Substitutions in a minibinder against a multi-ubiquitin domain-containing protein

The starting design is a helical minibinder of 69 residues: SSAEEAYNEALFREFQRELEERAREYRGEGRRATFRDRMEFFNQFIRENHPPPAVKQRLVQYIQALRRQ

Its target is a bacterial multi-ubiquitin domain-containing protein, or possibly one domain of it: MTAKDEFFIDGKPFKLEHSPQKVSALLHLVRKSARDFLLVSEDGIEHGDPDELVDIVPGDKFSTKKRDDSQKPVERPIRYTVNGEENTTLENPLSLESILRNAGAGAAIDTAELGSYYLENTADGRRYENLDDLVTISDGDNFLAIHVGSTPVA

Computed backbone of the complex, before any changes:
Amino acid sequence: MTAKDEFFIDGKPFKLEHSPQKVSALLHLVRKSARDFLLVSEDGIEHGDPDELVDIVPGDKFSTKKRDDSQKPVERPIRYTVNGEENTTLENPLSLESILRNAGAGAAIDTAELGSYYLENTADGRRYENLDDLVTISDGDNFLAIHVGSTPVA
Amino acid sequence: SSAEEAYNEALFREFQRELEERAREYRGEGRRATFRDRMEFFNQFIRENHPPPAVKQRLVQYIQALRRQ
């Protein structure tokens, strides 16, 4: 019948963990920007809105198509908070370092000590501790940037 | 969950009480508590009490509400 928990984009298999998913998130799985690409269903329907939610069932087959200039979406900043301070980004994911720097002193972050913070998503408690960690941000996410004490000598 | 809820509420009330006391101390020194001052205490409080994420969020919301006053 169909693959139990797989779907396909450009012939590449991916594990079906969530449905529905945003067009931009699906394009990101194949390392393509929603600014430059659109998603195409097996029936030929083009999904050009990066924020459109697409239902996915096991065995679904999608392809990608490069946009021309007339098909480029209106840019919509992703909105999130850090320590209750409003932030936006046109790029996603962002490194932990970028998130902390962008929030900066306005969020009470000491940018001389970025390695002394962790970031926590308040919705699920997911924690990011390494400056190179990539953080996928959903619109409306609320993060806490929390300063840790000195690490004991190991 | 009612014992956990009571504990979490007590943590929140202790946080409020301590921030108010620090604000009085700053006024005695001739200055206002800043957002940075409150967030420094927030970080200390987290390190000492290890509250759950929902409580941490509530503490920051309280600090932001004070900022808007």

Every structure and every verdict on binding here is computed, not measured.

The binder meets the target with its second and third helices. On helix 2, F35 rests against target A107 and A108, M39 against target N83 and A108, and F42 and I46 against target I146. Binder N43 and R47 both hydrogen-bond to the backbone of H147, in a target strand.

On helix 3, P53 lies against target E120 and G125, and K56 forms a salt bridge with that same glutamate. Binder Q57 touches target T122, and V60 sits on target N83 and L144. Toward the end of the helix, Q64 hydrogen-bonds to target E85 and the N83 backbone, while R67 pairs with the charge of E85.

1. R67→Q, predicted effect: strongly unfavorable for binding. In the starting design, this helix 3 arginine makes a salt bridge with target E85. With glutamine, the binder cannot be placed reliably on the target, so its new contacts are unknown. Glutamine can hydrogen-bond but carries no charge, which suggests that the loss of the charge pair is the cost. The starting design remains the current lead.

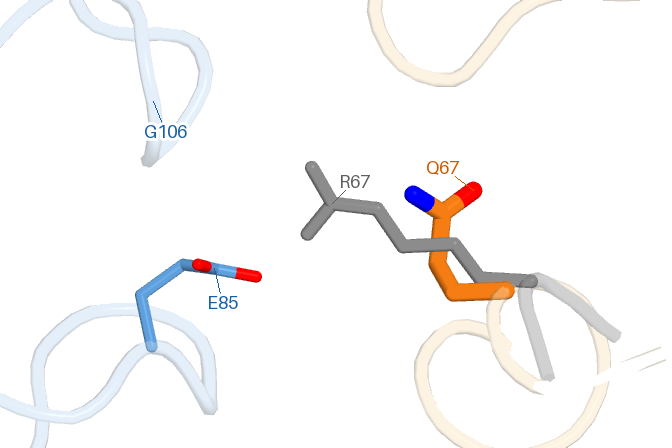
R67→Q near target E85 and G106, overlaid on the earlier design's pose, with the old side chain gray, the new one orange and target residues blue. Only one of the repeated predictions is pictured each time, with dashes for its possible hydrogen bonds; the discussion ignores those that don't recur across predictions.

2. In this model, V60→M appears to leave the binder better at binding the target. Valine and methionine at this helix 3 position touch the same target residues, N83 and L144. The longer, more flexible methionine may fill the space against them more snugly than the short, branched valine. This design becomes the current lead, and M60 is carried forward.

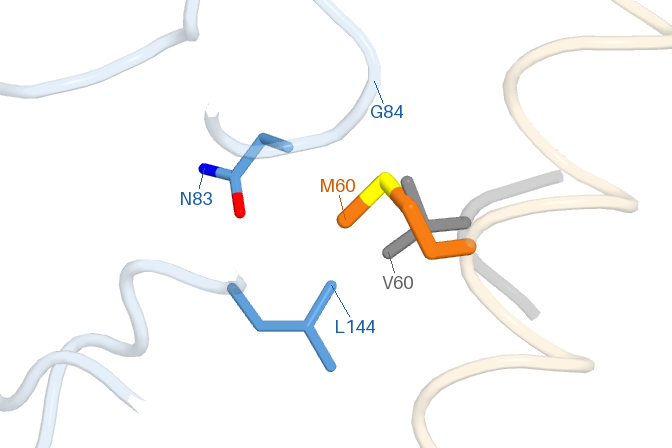
V60→M with target N83, G84 and L144.

3. Relative to the current lead, the R67→K design is predicted to bind better. Lysine keeps the salt bridge that arginine makes with target E85. Taken with the glutamine result, this points to positive charge as the important feature here, although the contacts do not show why lysine is preferred. K67 joins M60 in the current lead.

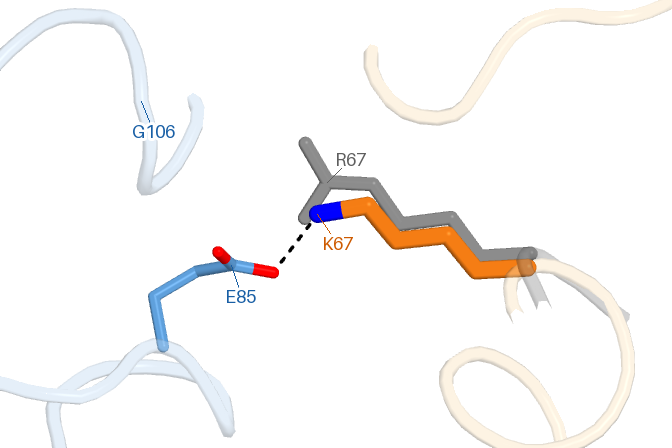
R67→K with target E85 and G106.

4. With Q44→E in this binder, predicted binding to the target stays about where it is. Position 44 is on helix 2, next to the hydrogen-bonding N43, but neither glutamine nor glutamate keeps up any contact with the target. The added negative charge seems to have little to act on. The current lead keeps Q44.

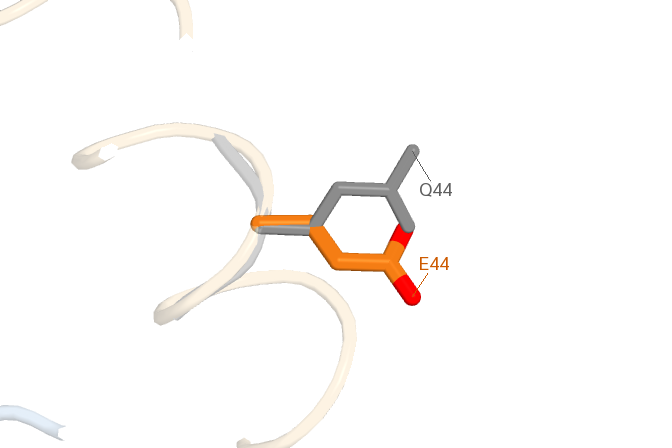
Q44→E, with no target residue near enough to draw.

5. In this binder, F35→M sharply reduces modelled binding. In the current lead, the helix 2 phenylalanine lies against target E85, A107 and A108, whereas methionine finds no lasting contact. Both are hydrophobic, so shape is the likely difference: a broad, rigid ring may cover the small alanines in a way that a flexible chain cannot. F35 stays.

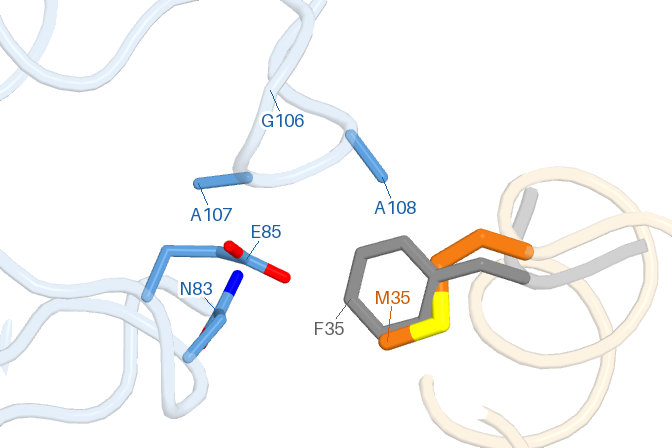
F35→M with target N83, E85, G106, A107 and A108.

6. N43→V is likely a large setback for predicted binding. The helix 2 asparagine leans on target H147 and hydrogen-bonds to its backbone. The valine design yields no dependable arrangement of the complex. Valine's side chain cannot make that hydrogen bond, and its branching is a poor fit for helices; either could contribute. The current lead retains N43.

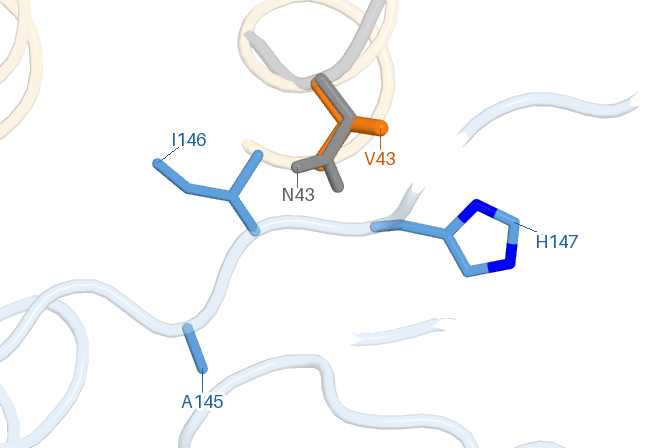
N43→V, overlaid on the earlier design's pose, with target A145, I146 and H147.

7. K56→F, computed effect: strongly unfavorable for binding. In the current lead, this helix 3 lysine hydrogen-bonds to target Y118 and forms a salt bridge with E120, despite the nearby positive charge of target R127. With phenylalanine, the binder's placement is too uncertain to read contacts from. Removing the like charge apparently does not make up for losing the polar interactions, and the ring may also fit poorly. K56 stays.

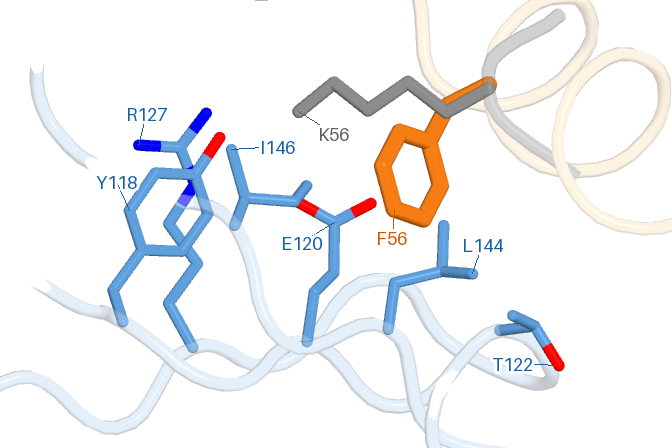
K56→F, overlaid on the earlier design's pose, with target Y118, E120, R127, L144 and I146.

8. In this model, P53→K appears to leave the binder worse at binding the target. Proline, early in helix 3, sits against target E120 and G125. Lysine exchanges that packing for a hydrogen bond to the backbone of target A123, and binder K56 loses its hydrogen bond to target Y118. A bond at the tip of a flexible side chain may be poor compensation for a close fit. The substitution is dropped.

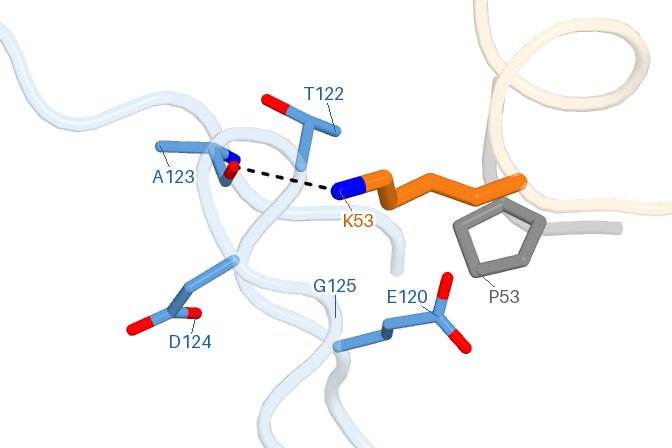
P53→K with target E120, T122, A123, D124 and G125.

9. Relative to the current lead, the K56→T design is expected to bind far worse. Threonine touches target L144 but makes neither the salt bridge with E120 nor the hydrogen bond to Y118. Binder P53 also comes away from target E120 and G125. A large aromatic residue and a small polar one both fare badly at position 56, so the site seems to call for lysine's reach and charge. The current lead is unchanged.

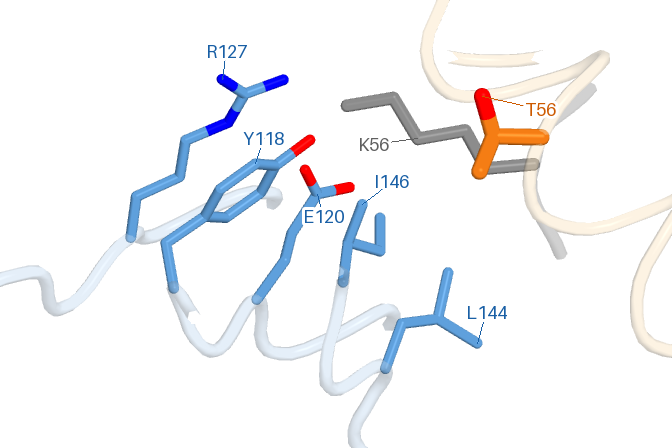
K56→T with target Y118, E120, R127, L144 and I146.

10. With M39→F, computed binding goes down steeply. The helix 2 methionine touches target loop residues N83 and A108, while phenylalanine keeps only A108. Elsewhere, binder F35 loses target A107, and binder K56 gains contact with target L144 but loses its bond to Y118. The rigid ring may be too bulky for this spot, shifting the binder enough to disturb other contacts. M39 is retained.

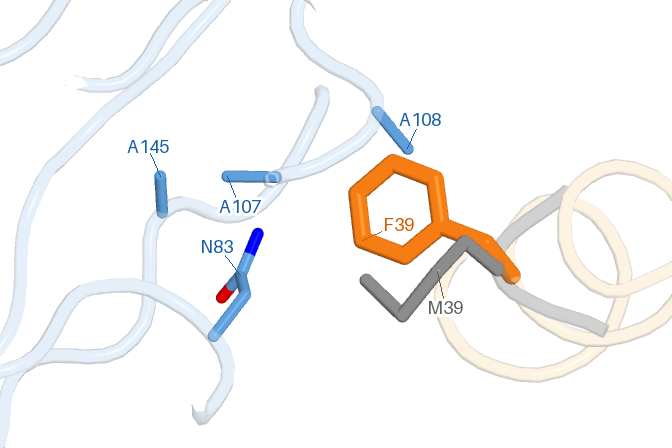
M39→F with target N83, A107, A108 and A145.

11. In this binder, F42→H greatly reduces predicted binding. The helix 2 phenylalanine rests on target I146, and histidine holds no stable contact. Binder N43 loses its hydrogen bond to the target H147 backbone and P53 loses target E120, though K56 picks up target L144. A smaller, more polar ring is plausibly a poor partner for isoleucine, and may leave the neighboring hydrogen bond unsupported. F42 stays.

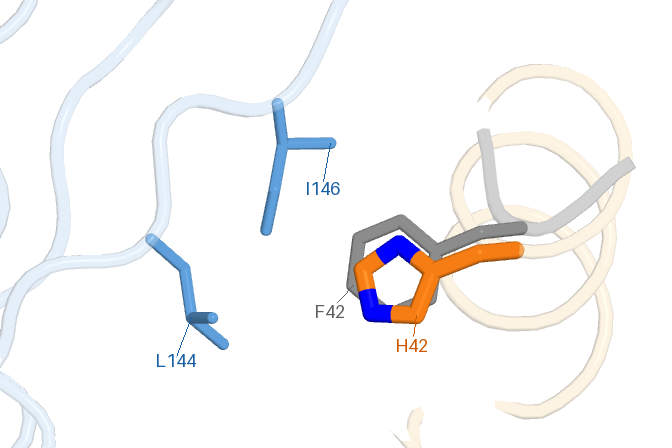
F42→H with target L144 and I146.

12. P53→V is likely an improvement, according to the prediction. Valine preserves proline's contacts with target E120 and G125 and adds T122. Binder K56 also gains packing against target L144 and I146. Set beside the lysine result at position 53, this suggests that a compact nonpolar side chain suits the site and may help seat helix 3. V53 is carried forward with M60 and K67 in the current lead.

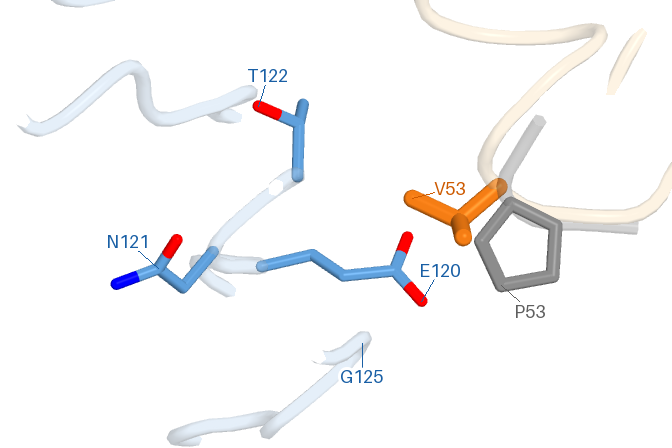
P53→V with target E120, N121, T122 and G125.

13. A54→G, predicted effect: roughly neutral for binding. Although it directly follows V53 on helix 3, position 54 has no persistent contact with the target as either alanine or glycine. Glycine generally makes a helix less stable, but no clear penalty appears here. The current lead keeps A54.

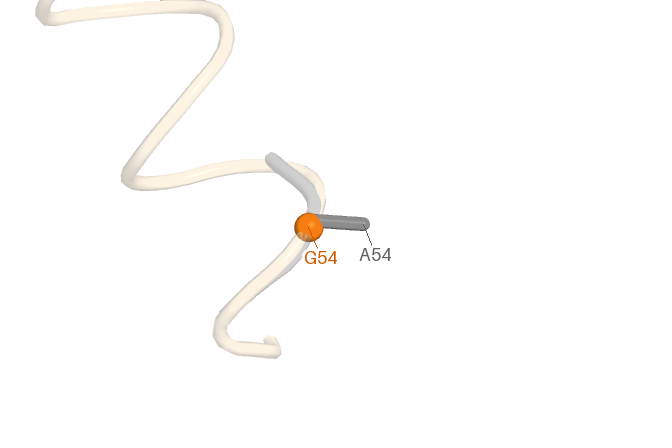
A54→G, with no target residue close enough to show.

14. In this model, L19→F appears to leave the binder worse at binding the target. The position is on helix 1, and neither side chain engages the target consistently, so the contacts do not explain the result. One possibility is that the larger ring disturbs the way the binder's own helices fit together. L19 stays.

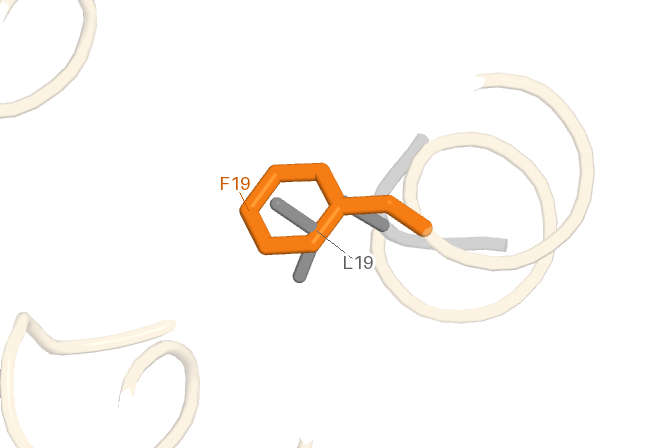
L19→F, with no target residue within drawing range.

15. Relative to the current lead, the E5→R design is predicted to bind about the same. This helix 1 position makes no sustained contact with the target before or after the substitution, which is presumably why even a reversal of charge matters little. The substitution is not carried forward.

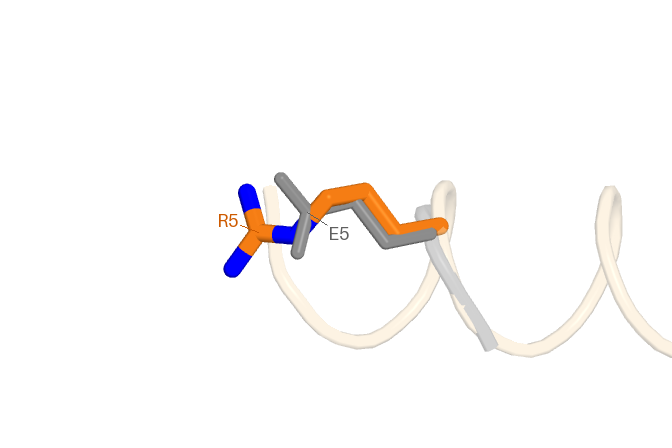
E5→R, with no target residue near enough to appear.

16. With Q57→K, modelled binding holds roughly steady. Glutamine and lysine both lie against target T122 from helix 3, and binder F42 gains a contact with target L144 without clear benefit. The new charge forms no salt bridge, so lysine probably just supplies similar packing. The current lead keeps Q57.

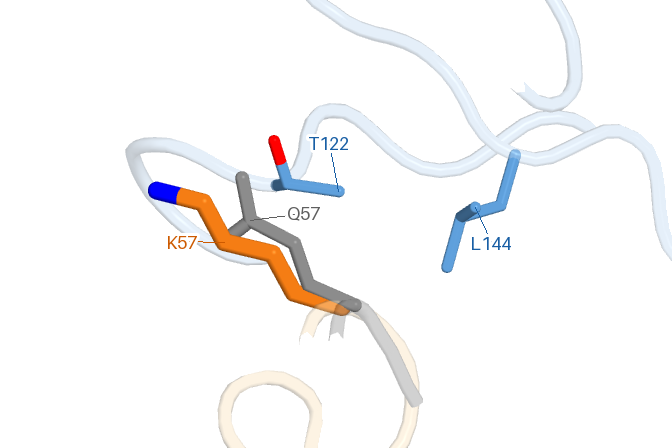
Q57→K with target T122 and L144.

The best design overall is design 12, which carries P53→V, V60→M and R67→K. It is predicted to bind far better than the starting design, and its interface is modelled with confidence.

Its sequence is: SSAEEAYNEALFREFQRELEERAREYRGEGRRATFRDRMEFFNQFIRENHPPVAVKQRLMQYIQALKRQ

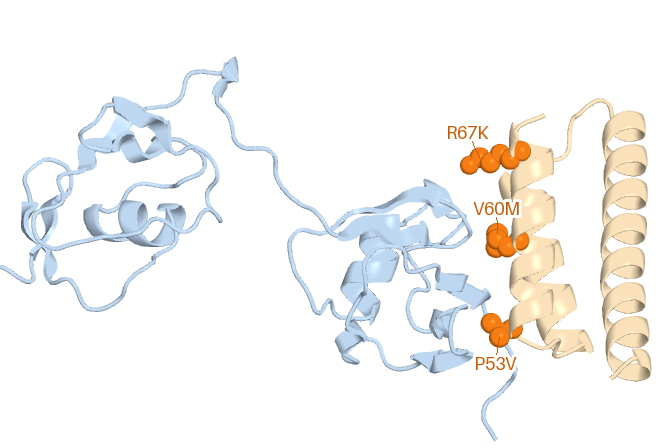
The whole final complex, with the target pale blue, the binder pale orange and the side chains that differ from the start as orange spheres.

The predictions favor a binder that combines closely fitted nonpolar side chains with well-placed polar ones along helices 2 and 3. On helix 2, they favor phenylalanine at 35 over target A107 and A108, flexible methionine at 39 against target N83 and A108, and asparagine at 43 to hydrogen-bond to the target H147 backbone. Phenylalanine is also much preferred to histidine at 42, although its contact with target I146 is not a steady feature of the final model.

On helix 3, they favor compact, nonpolar valine at 53 against target E120, T122 and G125, and methionine at 60 against target N83 and L144. Positive charge is favored where it meets a target glutamate: lysine at 56 pairs with E120 and also reaches Y118, and lysine at 67 pairs with E85. Binder I46, R47 and Q64 also sit in the interface, but their preferences are untested. Position 57 accepts glutamine or lysine, and the substitutions tried at 5, 44 and 54 make little difference.

The predictions argue against removing the charge at 56 or 67, giving up the hydrogen bond at 43, or placing a long, charged side chain at 53. They also argue against treating hydrophobic residues as interchangeable: methionine for phenylalanine at 35 and the reverse at 39 both carry a large predicted cost, and even at 19, with no steady target contact, phenylalanine is less favored than leucine.